The target was a winged helix DNA-binding protein from Agromyces.

Target sequence: MSTITDTRSITGTRAVHAGEETERRARASIAVGRTRGYYRLLFESGPVDAATFAVLAGIPESNARAWLAEQLDAGLLRAVDAPDGTHEELLLPGEFVPILLGDRGEPELDGARRLLEQHRHELPRVLEV

Starting nanobody, numbered sequentially along the chain: EVQLVESGGRLVRTGGSLRLSCAASGSTSGINLMGWFRQAPGKEREVVALIFLYLGTTWHADFVKGRFTISRDNAKNTVYLQMNSLKPEDTAVYYCAARERFSADFYWGQGTQVTVSS

Co-folded model of the target and the binder:
């Protein structure tokens, strides 16, 4: 008698699989970004649009847009207005920087370190240690 | 903390030239964008010129293109705005601004008054 139990069990299993697969794909995308130096690039450039990121990274714009969309979906980037007000750029929030780049105490990370300390309870799950 | 100090604003005649300076101090290692904004009485603050330190490029608003030039001295953490062919409409408080790599928020200087008379 439990269509709900059978549906819930099947639906629950699929939901768990979907959530696990989503997290797995996000972690794989993060690994790509670390291996290819994309987070260092975003840190150094500050907010940039997808076309500029592609030029800086030396990759096709379609590949850049795909990877950046994965970062947005994972909650690792924030859309902000460009300084001239004409378009949006993508910002790597400073609180994620010490985690994604691997902090060795560099002075250039002082501000990011401070933001991480202030926001450690708000980190995306894929960045929790 | 980043502090920005502007200097060089003064009264100048139409057609004249002026050079503004902005010195950045404090924890400046994360700064990757600096620039100049201006605000005339009763108007919104508007961007005049930007320098993207990592990209090595500059940007100038159309209304100053060919007349104003942003530049920097990396050794002194100083940004300049060379203003030529000044017009009365350039009269405003000019603000230096800086932004860290991981932030959309600017640090602002106190402003320096530029007044262009006929």
């Amino acid at each position: 008698m439990s269509t709900i139990t059978d549906t819930r069990s099947i639906t629950g299993t699929r939901a768990v699989h979907a959530g696990e697969e989503t997290e797995r794909r996000a972690r794989a995308s993060i690994a790509v970004g670390r291996t290819r130096g994309y987070y260092r690039l975003l840190f150094e450039s500050g907010p940039v649009d997808a076309a500029t990121f592609a030029v800086l990274a030396g990759i096709p714009e379609s590949n850049a847009r795909a990877w950046l969309a994965e970062q947005l979906d994972a909650g690792l980037l924030r859309a902000v207005d460009a300084p001239d007000g004409t378009h949006e750029e993508l910002l790597l929030p400073g609180e994620f920087v010490p985690i994604l780049l691997g902090d060795r105490g560099e002075p250039e990370l002082d501000g990011a370190r401070r933001l991480l300390e202030q926001h450690r309870h708000e980190l995306p799950r894929v960045l929790e240690v | 903390e980043v502090q920005l100090v502007e200097s060089g604003g003064r009264l100048v005649r139409t057609g004249g030239s002026l050079r503004l300076s902005c010195a950045a101090s404090g924890s400046t290692s994360g700064i990757n964008l600096m620039g100049w904004f201006r605000q005339a009485p009763g108007k919104e603050r508007e961007v005049v010129a930007l320098i993207f330190l990592y990209l090595g490029t500059t940007w100038h608003a159309d209304f100053v293109k060919g007349r104003f030039t942003i530049s920097r001295d990396n050794a002194k953490n100083t940004v300049y705005l060379q203003m030529n062919s000044l017009k009365p409409e350039d009269t405003a408080v000019y603000y230096c601004a800086a932004r860290e790599r991981f932030s959309a928020d600017f640090y602002w200087g106190q402003g320096t008054q530029v007044t262009v008379s006929s």

All structures and binding changes were computed rather than measured, and reflect how a predictive model judged each variant's interface.

The first design made the replacements R99V and R101T in the nanobody's CDR3 loop. The starting sequence, which served as the reference, had no reliable placement on the target, so neither arginine had known contacts. Predicted affinity fell. The variant could not be placed either, leaving the cause unclear.

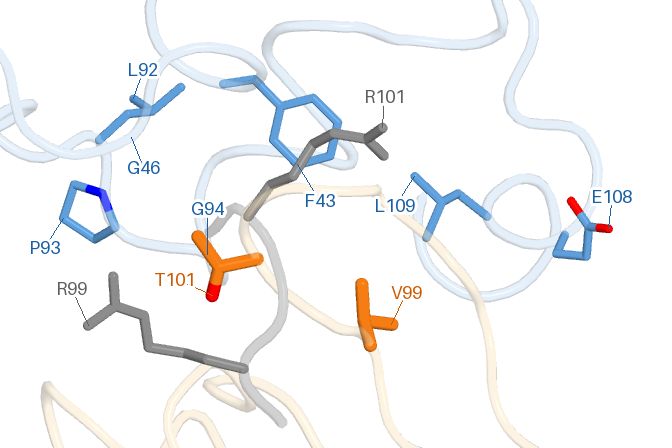
Binder R99V and R101T with target F43, G46 and P93, with old side chains gray, new ones orange and target residues blue. Dashes in these pictures mark polar contacts in a single prediction; the description keeps to bonds found in a majority of the models.

The second design exchanged two aromatic residues of unknown role, through Y54R in CDR2 and F102G in CDR3. This lowered predicted affinity, and no dependable structure emerged to explain why.

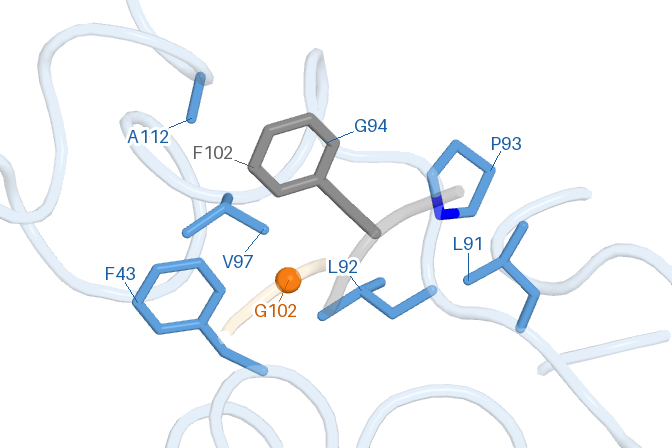
Binder F102G with target F43, G94 and V97.

Next, F102G was paired with L55G in CDR2, stripping away two hydrophobic side chains whose partners were unknown. Predicted affinity again fell, and the binding mode remained unresolved.

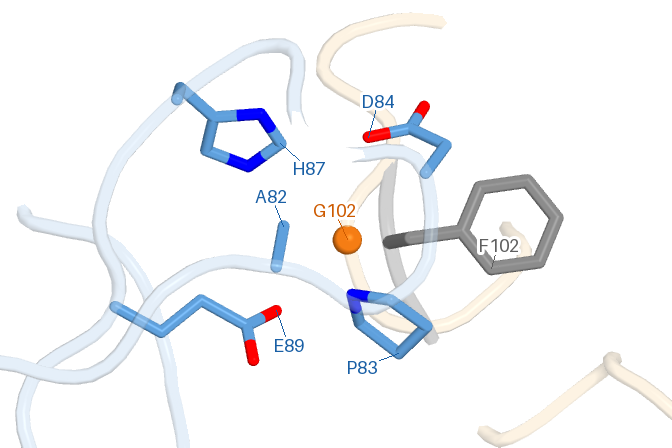
Binder F102G with target P83, D84 and E89, the old binder overlaid on the new pose.

The fourth design shortened a CDR1 side chain with L33V and added a hydroxyl in CDR2 with F52Y. Neither old residue had assignable contacts. Predicted affinity rose sharply, and this became the reference. The nanobody now had a defined position, although V33 made no consistent contact and Y52 only grazed target P83 and E89. Such sparse contacts did not explain the gain; an effect on loop shape was one possibility.

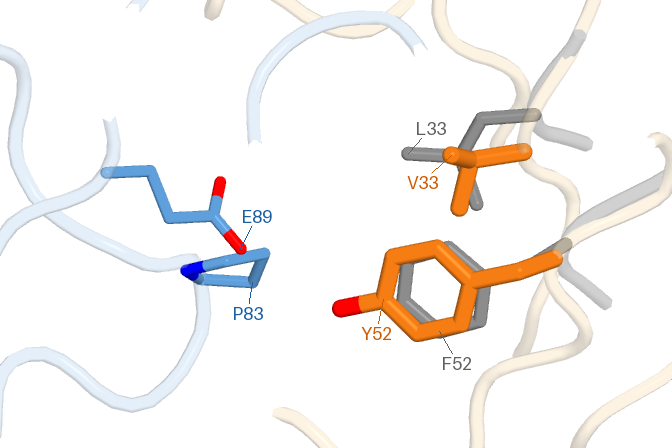
Binder L33V and F52Y with target P83 and E89.

N32H and Y54N followed. In CDR1, N32 had hydrogen-bonded to the backbone of target S45, while Y54 had rested against target helix residues E44 and S45. The result was a fall in predicted affinity. H32 kept the hydrogen bond and lay against target S45, G46 and P47, but N54 scarcely reached target E44. Losing the broad tyrosine ring was the likelier cause.

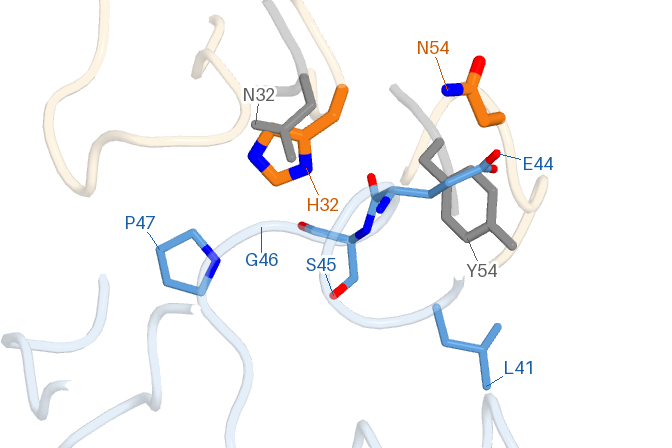
Binder N32H and Y54N with target E44, S45, G46 and P47.

The sixth design combined N32L with L55I. N32 had supplied the bond to target S45, and L55 had touched target T52 and L56. Predicted affinity rose, and both replacements entered the reference. The nanobody shifted, with L32 against target E44 and I55 against target L41, E44, S45 and L56. Binder F37 took over from L50 at target P83, and Y52 met target S45 and T52, while Y54 left target S45 and W59 left target D84. Broader packing on the helical surface may have outweighed the lost hydrogen bond.

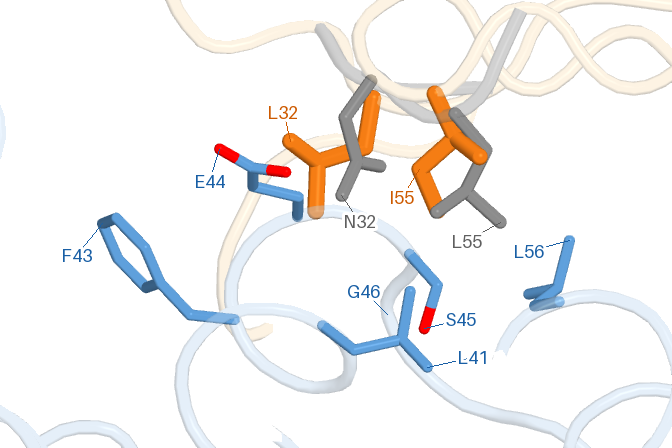
Binder N32L and L55I with target L41, E44, S45 and L56, the old binder overlaid on the new pose.

Y52F, T57N and F102G were then made together. Y52 had contacted target S45, V48 and T52, and T57 in CDR2 had touched target L56. F102 had nestled among target F43, G94, G111, A112 and L115. Predicted affinity fell steeply, and the nanobody lost its defined position. Glycine could not fill that largely nonpolar pocket, a plausible cause, though the other replacements may have contributed.

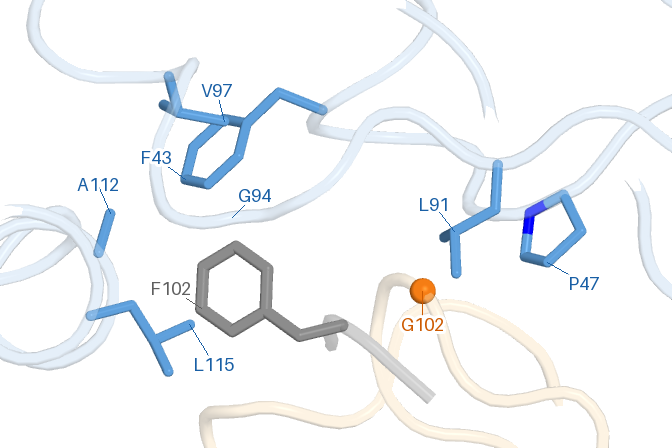
Binder F102G, overlaid on the reference pose, with target F43, A112 and L115.

The eighth design altered CDR3 with R99P, F102E and F106L. R99 had formed a salt bridge with target E89 and lain against target P47, hydrogen-bonding to its backbone. F102 had occupied the pocket, and F106 had touched target P83. A large fall in predicted affinity followed, with no reliable complex. Proline cannot reproduce arginine's polar bonds, and a charged glutamate probably suited the pocket poorly.

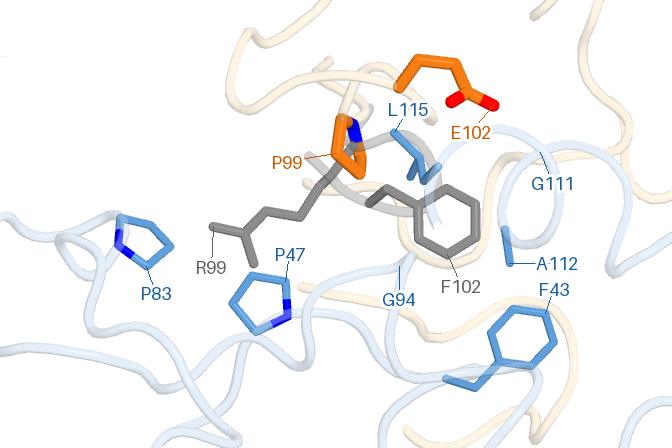
Binder R99P and F102E, overlaid on the reference pose, with target F43, P47 and L115.

L32D and R99L changed the residues that met target E44 and target P47 and E89, respectively. Predicted affinity fell far below the reference, and new contacts could not be assigned. Leucine offers no salt bridge, and aspartate may have been repelled by target E44.

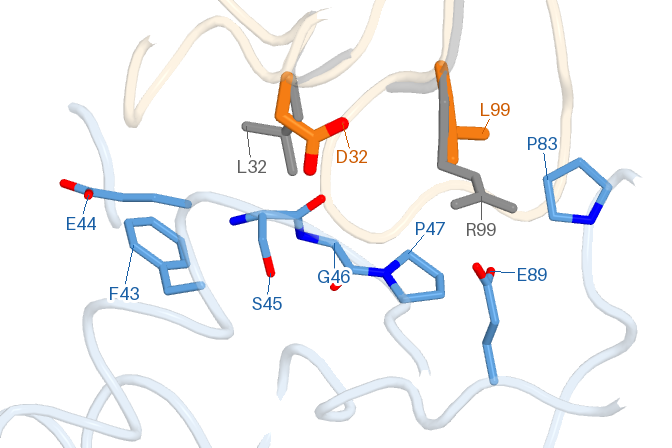
Binder L32D and R99L, overlaid on the reference pose, with target E44, P47 and E89.

The tenth design carried L32Y, V33P and F102G. L32 had leaned on target E44, V33 had brushed target S45, and F102 had filled the pocket. Predicted affinity dropped sharply, leaving the placement uncertain. An emptied pocket could account for this, as could distortion of CDR1 by proline.

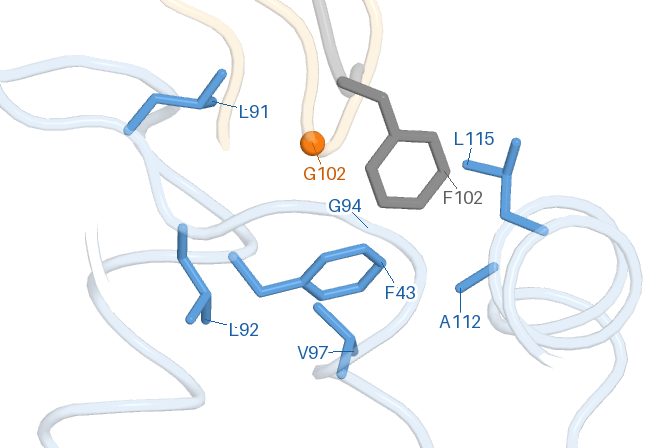
Binder F102G with target F43, V97, A112 and L115.

Then came L32Q, Y54F and R101Y. Both L32 and Y54 had touched target E44, while R101 had lain against target F43 and hydrogen-bonded to its backbone. The fall in predicted affinity was large, and no trustworthy pose remained. Loss of the arginine's backbone bond was one possible reason.

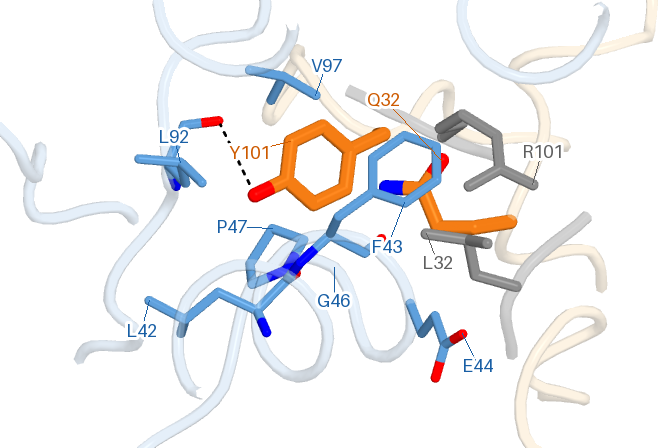
Binder L32Q and R101Y with target F43, E44 and G46.

The twelfth design combined L32N, a return to the starting residue, with A104P and F106M in CDR3. The old side chains had touched target E44, V80 and P83, respectively. Predicted affinity rose greatly, making this the reference. N32 regained its bond to the target S45 backbone and met target G46, P104 kept the contact with target V80, and M106 had no stable partner. As the nanobody shifted, framework V47 reached target D84 and L50 met target P83 and D84. F37 left target P83, and Y52 traded its packing on target S45 and T52 for a hydrogen bond to target E89. The added hydrogen bonds and a proline-stiffened CDR3 may both have helped, but their effects could not be separated.

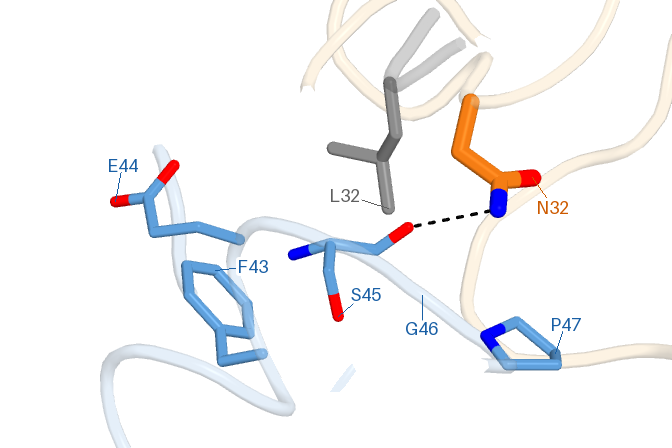
Binder L32N with target E44, S45 and G46.

Y52F, Y54G and F102G were tried on this background. Y52 had bonded to target E89, Y54 had covered target E44, S45 and L56, and F102 had sat among target F43, G94, V97, A112 and L115. Predicted affinity fell heavily, with no settled binding mode. Removing a hydroxyl and two rings probably weakened several parts of the interface at once.

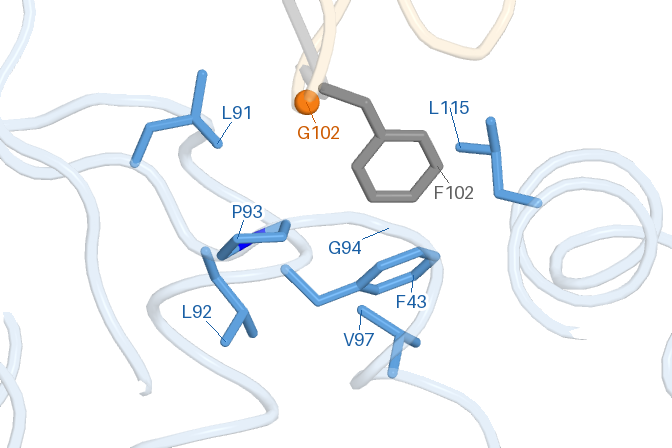
Binder F102G, overlaid on the reference pose, with target F43, V97 and L115.

The fourteenth design introduced N32D, Y54H and R99L. N32 and R99 had bonded to the target backbone at S45 and P47, R99 had also paired with target E89, and Y54 had covered the helical surface. There was a steep fall in predicted affinity, and the complex became uncertain. Adding a negative charge while removing a positive one likely suited this acidic region badly.

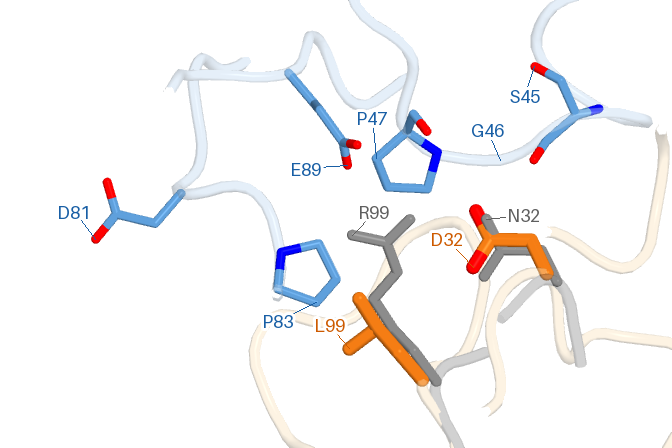
Binder N32D and R99L, overlaid on the reference pose, with target S45, P47 and E89.

V33W, R101I and F102Q came next. V33 had grazed target P83, R101 had bonded to target F43, and F102 had filled the adjoining pocket. Predicted affinity fell sharply, without a dependable pose. A lost backbone bond, a polar amide in the pocket or crowding by tryptophan could each have been responsible.

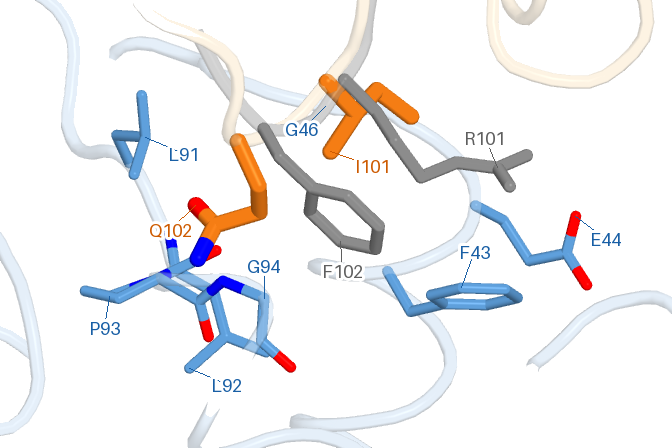
Binder R101I and F102Q, overlaid on the reference pose, with target F43 and G94.

The sixteenth design used Y52H, R99V and F102V, changing both partners of target E89 along with the pocket residue. Predicted affinity suffered a large fall, and no contacts could be trusted. Valine cannot form a salt bridge at position 99 and, although hydrophobic, may have been too small at 102.

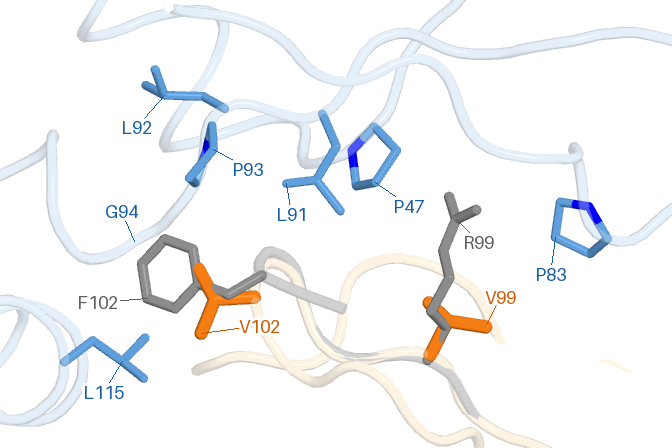
Binder R99V and F102V, overlaid on the reference pose, with target P47, P83 and L115.

R99V and R101L replaced the arginines that had bonded to target P47, E89 and F43. Predicted affinity fell greatly, and the nanobody could no longer be placed. Because F102 was retained, its ring was apparently insufficient without the neighboring arginines.

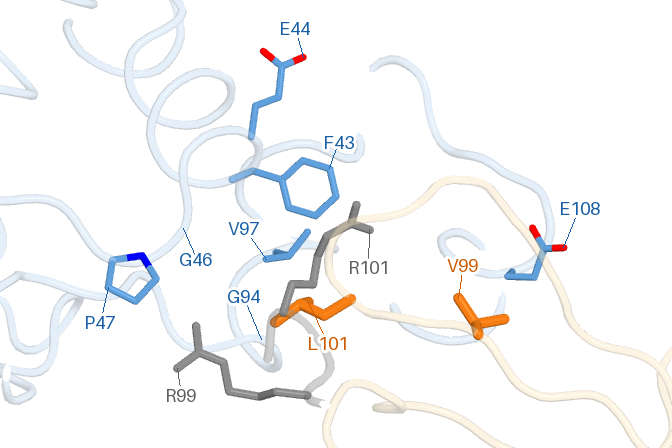
Binder R99V and R101L with target F43, E44 and P47.

The eighteenth design joined V33M to Y52F. V33 had lightly touched target P83, and Y52 had hydrogen-bonded to target E89. Predicted affinity fell by a wide margin. In a shifted pose, M33 grazed target S45 and F52 rested against it, while L50 lost target D84 and Y54 lost target S45 and L56. The tyrosine hydroxyl may have helped orient the nanobody, although the longer methionine could also have displaced it.

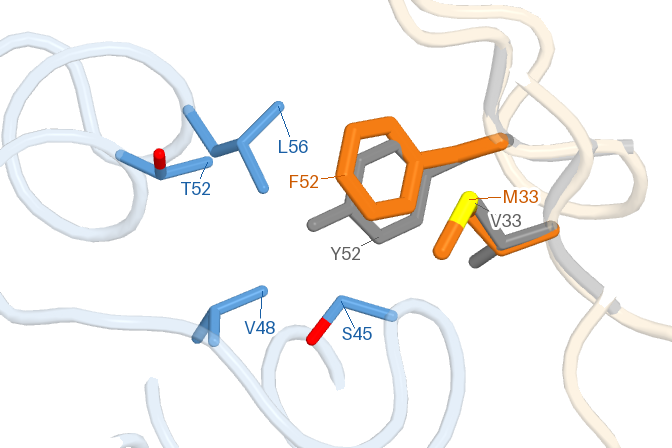
Binder V33M and Y52F with target S45, V48 and T52, the old binder overlaid on the new pose.

The twelfth design was the best overall, with a confidently modelled interface and far higher predicted affinity than the start. It carried L33V, F52Y, L55I, A104P and F106M.

Final sequence: EVQLVESGGRLVRTGGSLRLSCAASGSTSGINVMGWFRQAPGKEREVVALIYLYIGTTWHADFVKGRFTISRDNAKNTVYLQMNSLKPEDTAVYYCAARERFSPDMYWGQGTQVTVSS

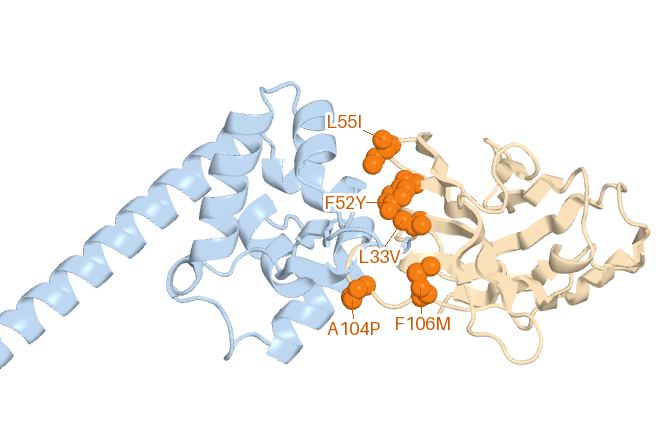
The final complex, with the target pale blue, the binder pale orange and side chains that differ from the start as orange spheres.

Against this target, the predictions favored a large hydrophobic ring at binder position 102, filling the pocket lined by target F43, G94, V97, A112 and L115. They also favored hydrogen bonds from binder R101, N32 and R99 to the target backbone at F43, S45 and P47, with binder R99 and Y52 both engaging target E89. Around these, binder Y54 and I55 supplied aromatic and aliphatic packing on the helical surface, while binder V47, L50, W59 and P104 covered the target's V80, P83 and D84.

The predictions disfavored designs that made binder positions 54 or 102 small or more polar, removed the arginine at 99 or 101, put an acid at 32, enlarged V33 or dropped the Y52 hydroxyl. Every design changed several residues together, so these preferences for individual positions remain inferences.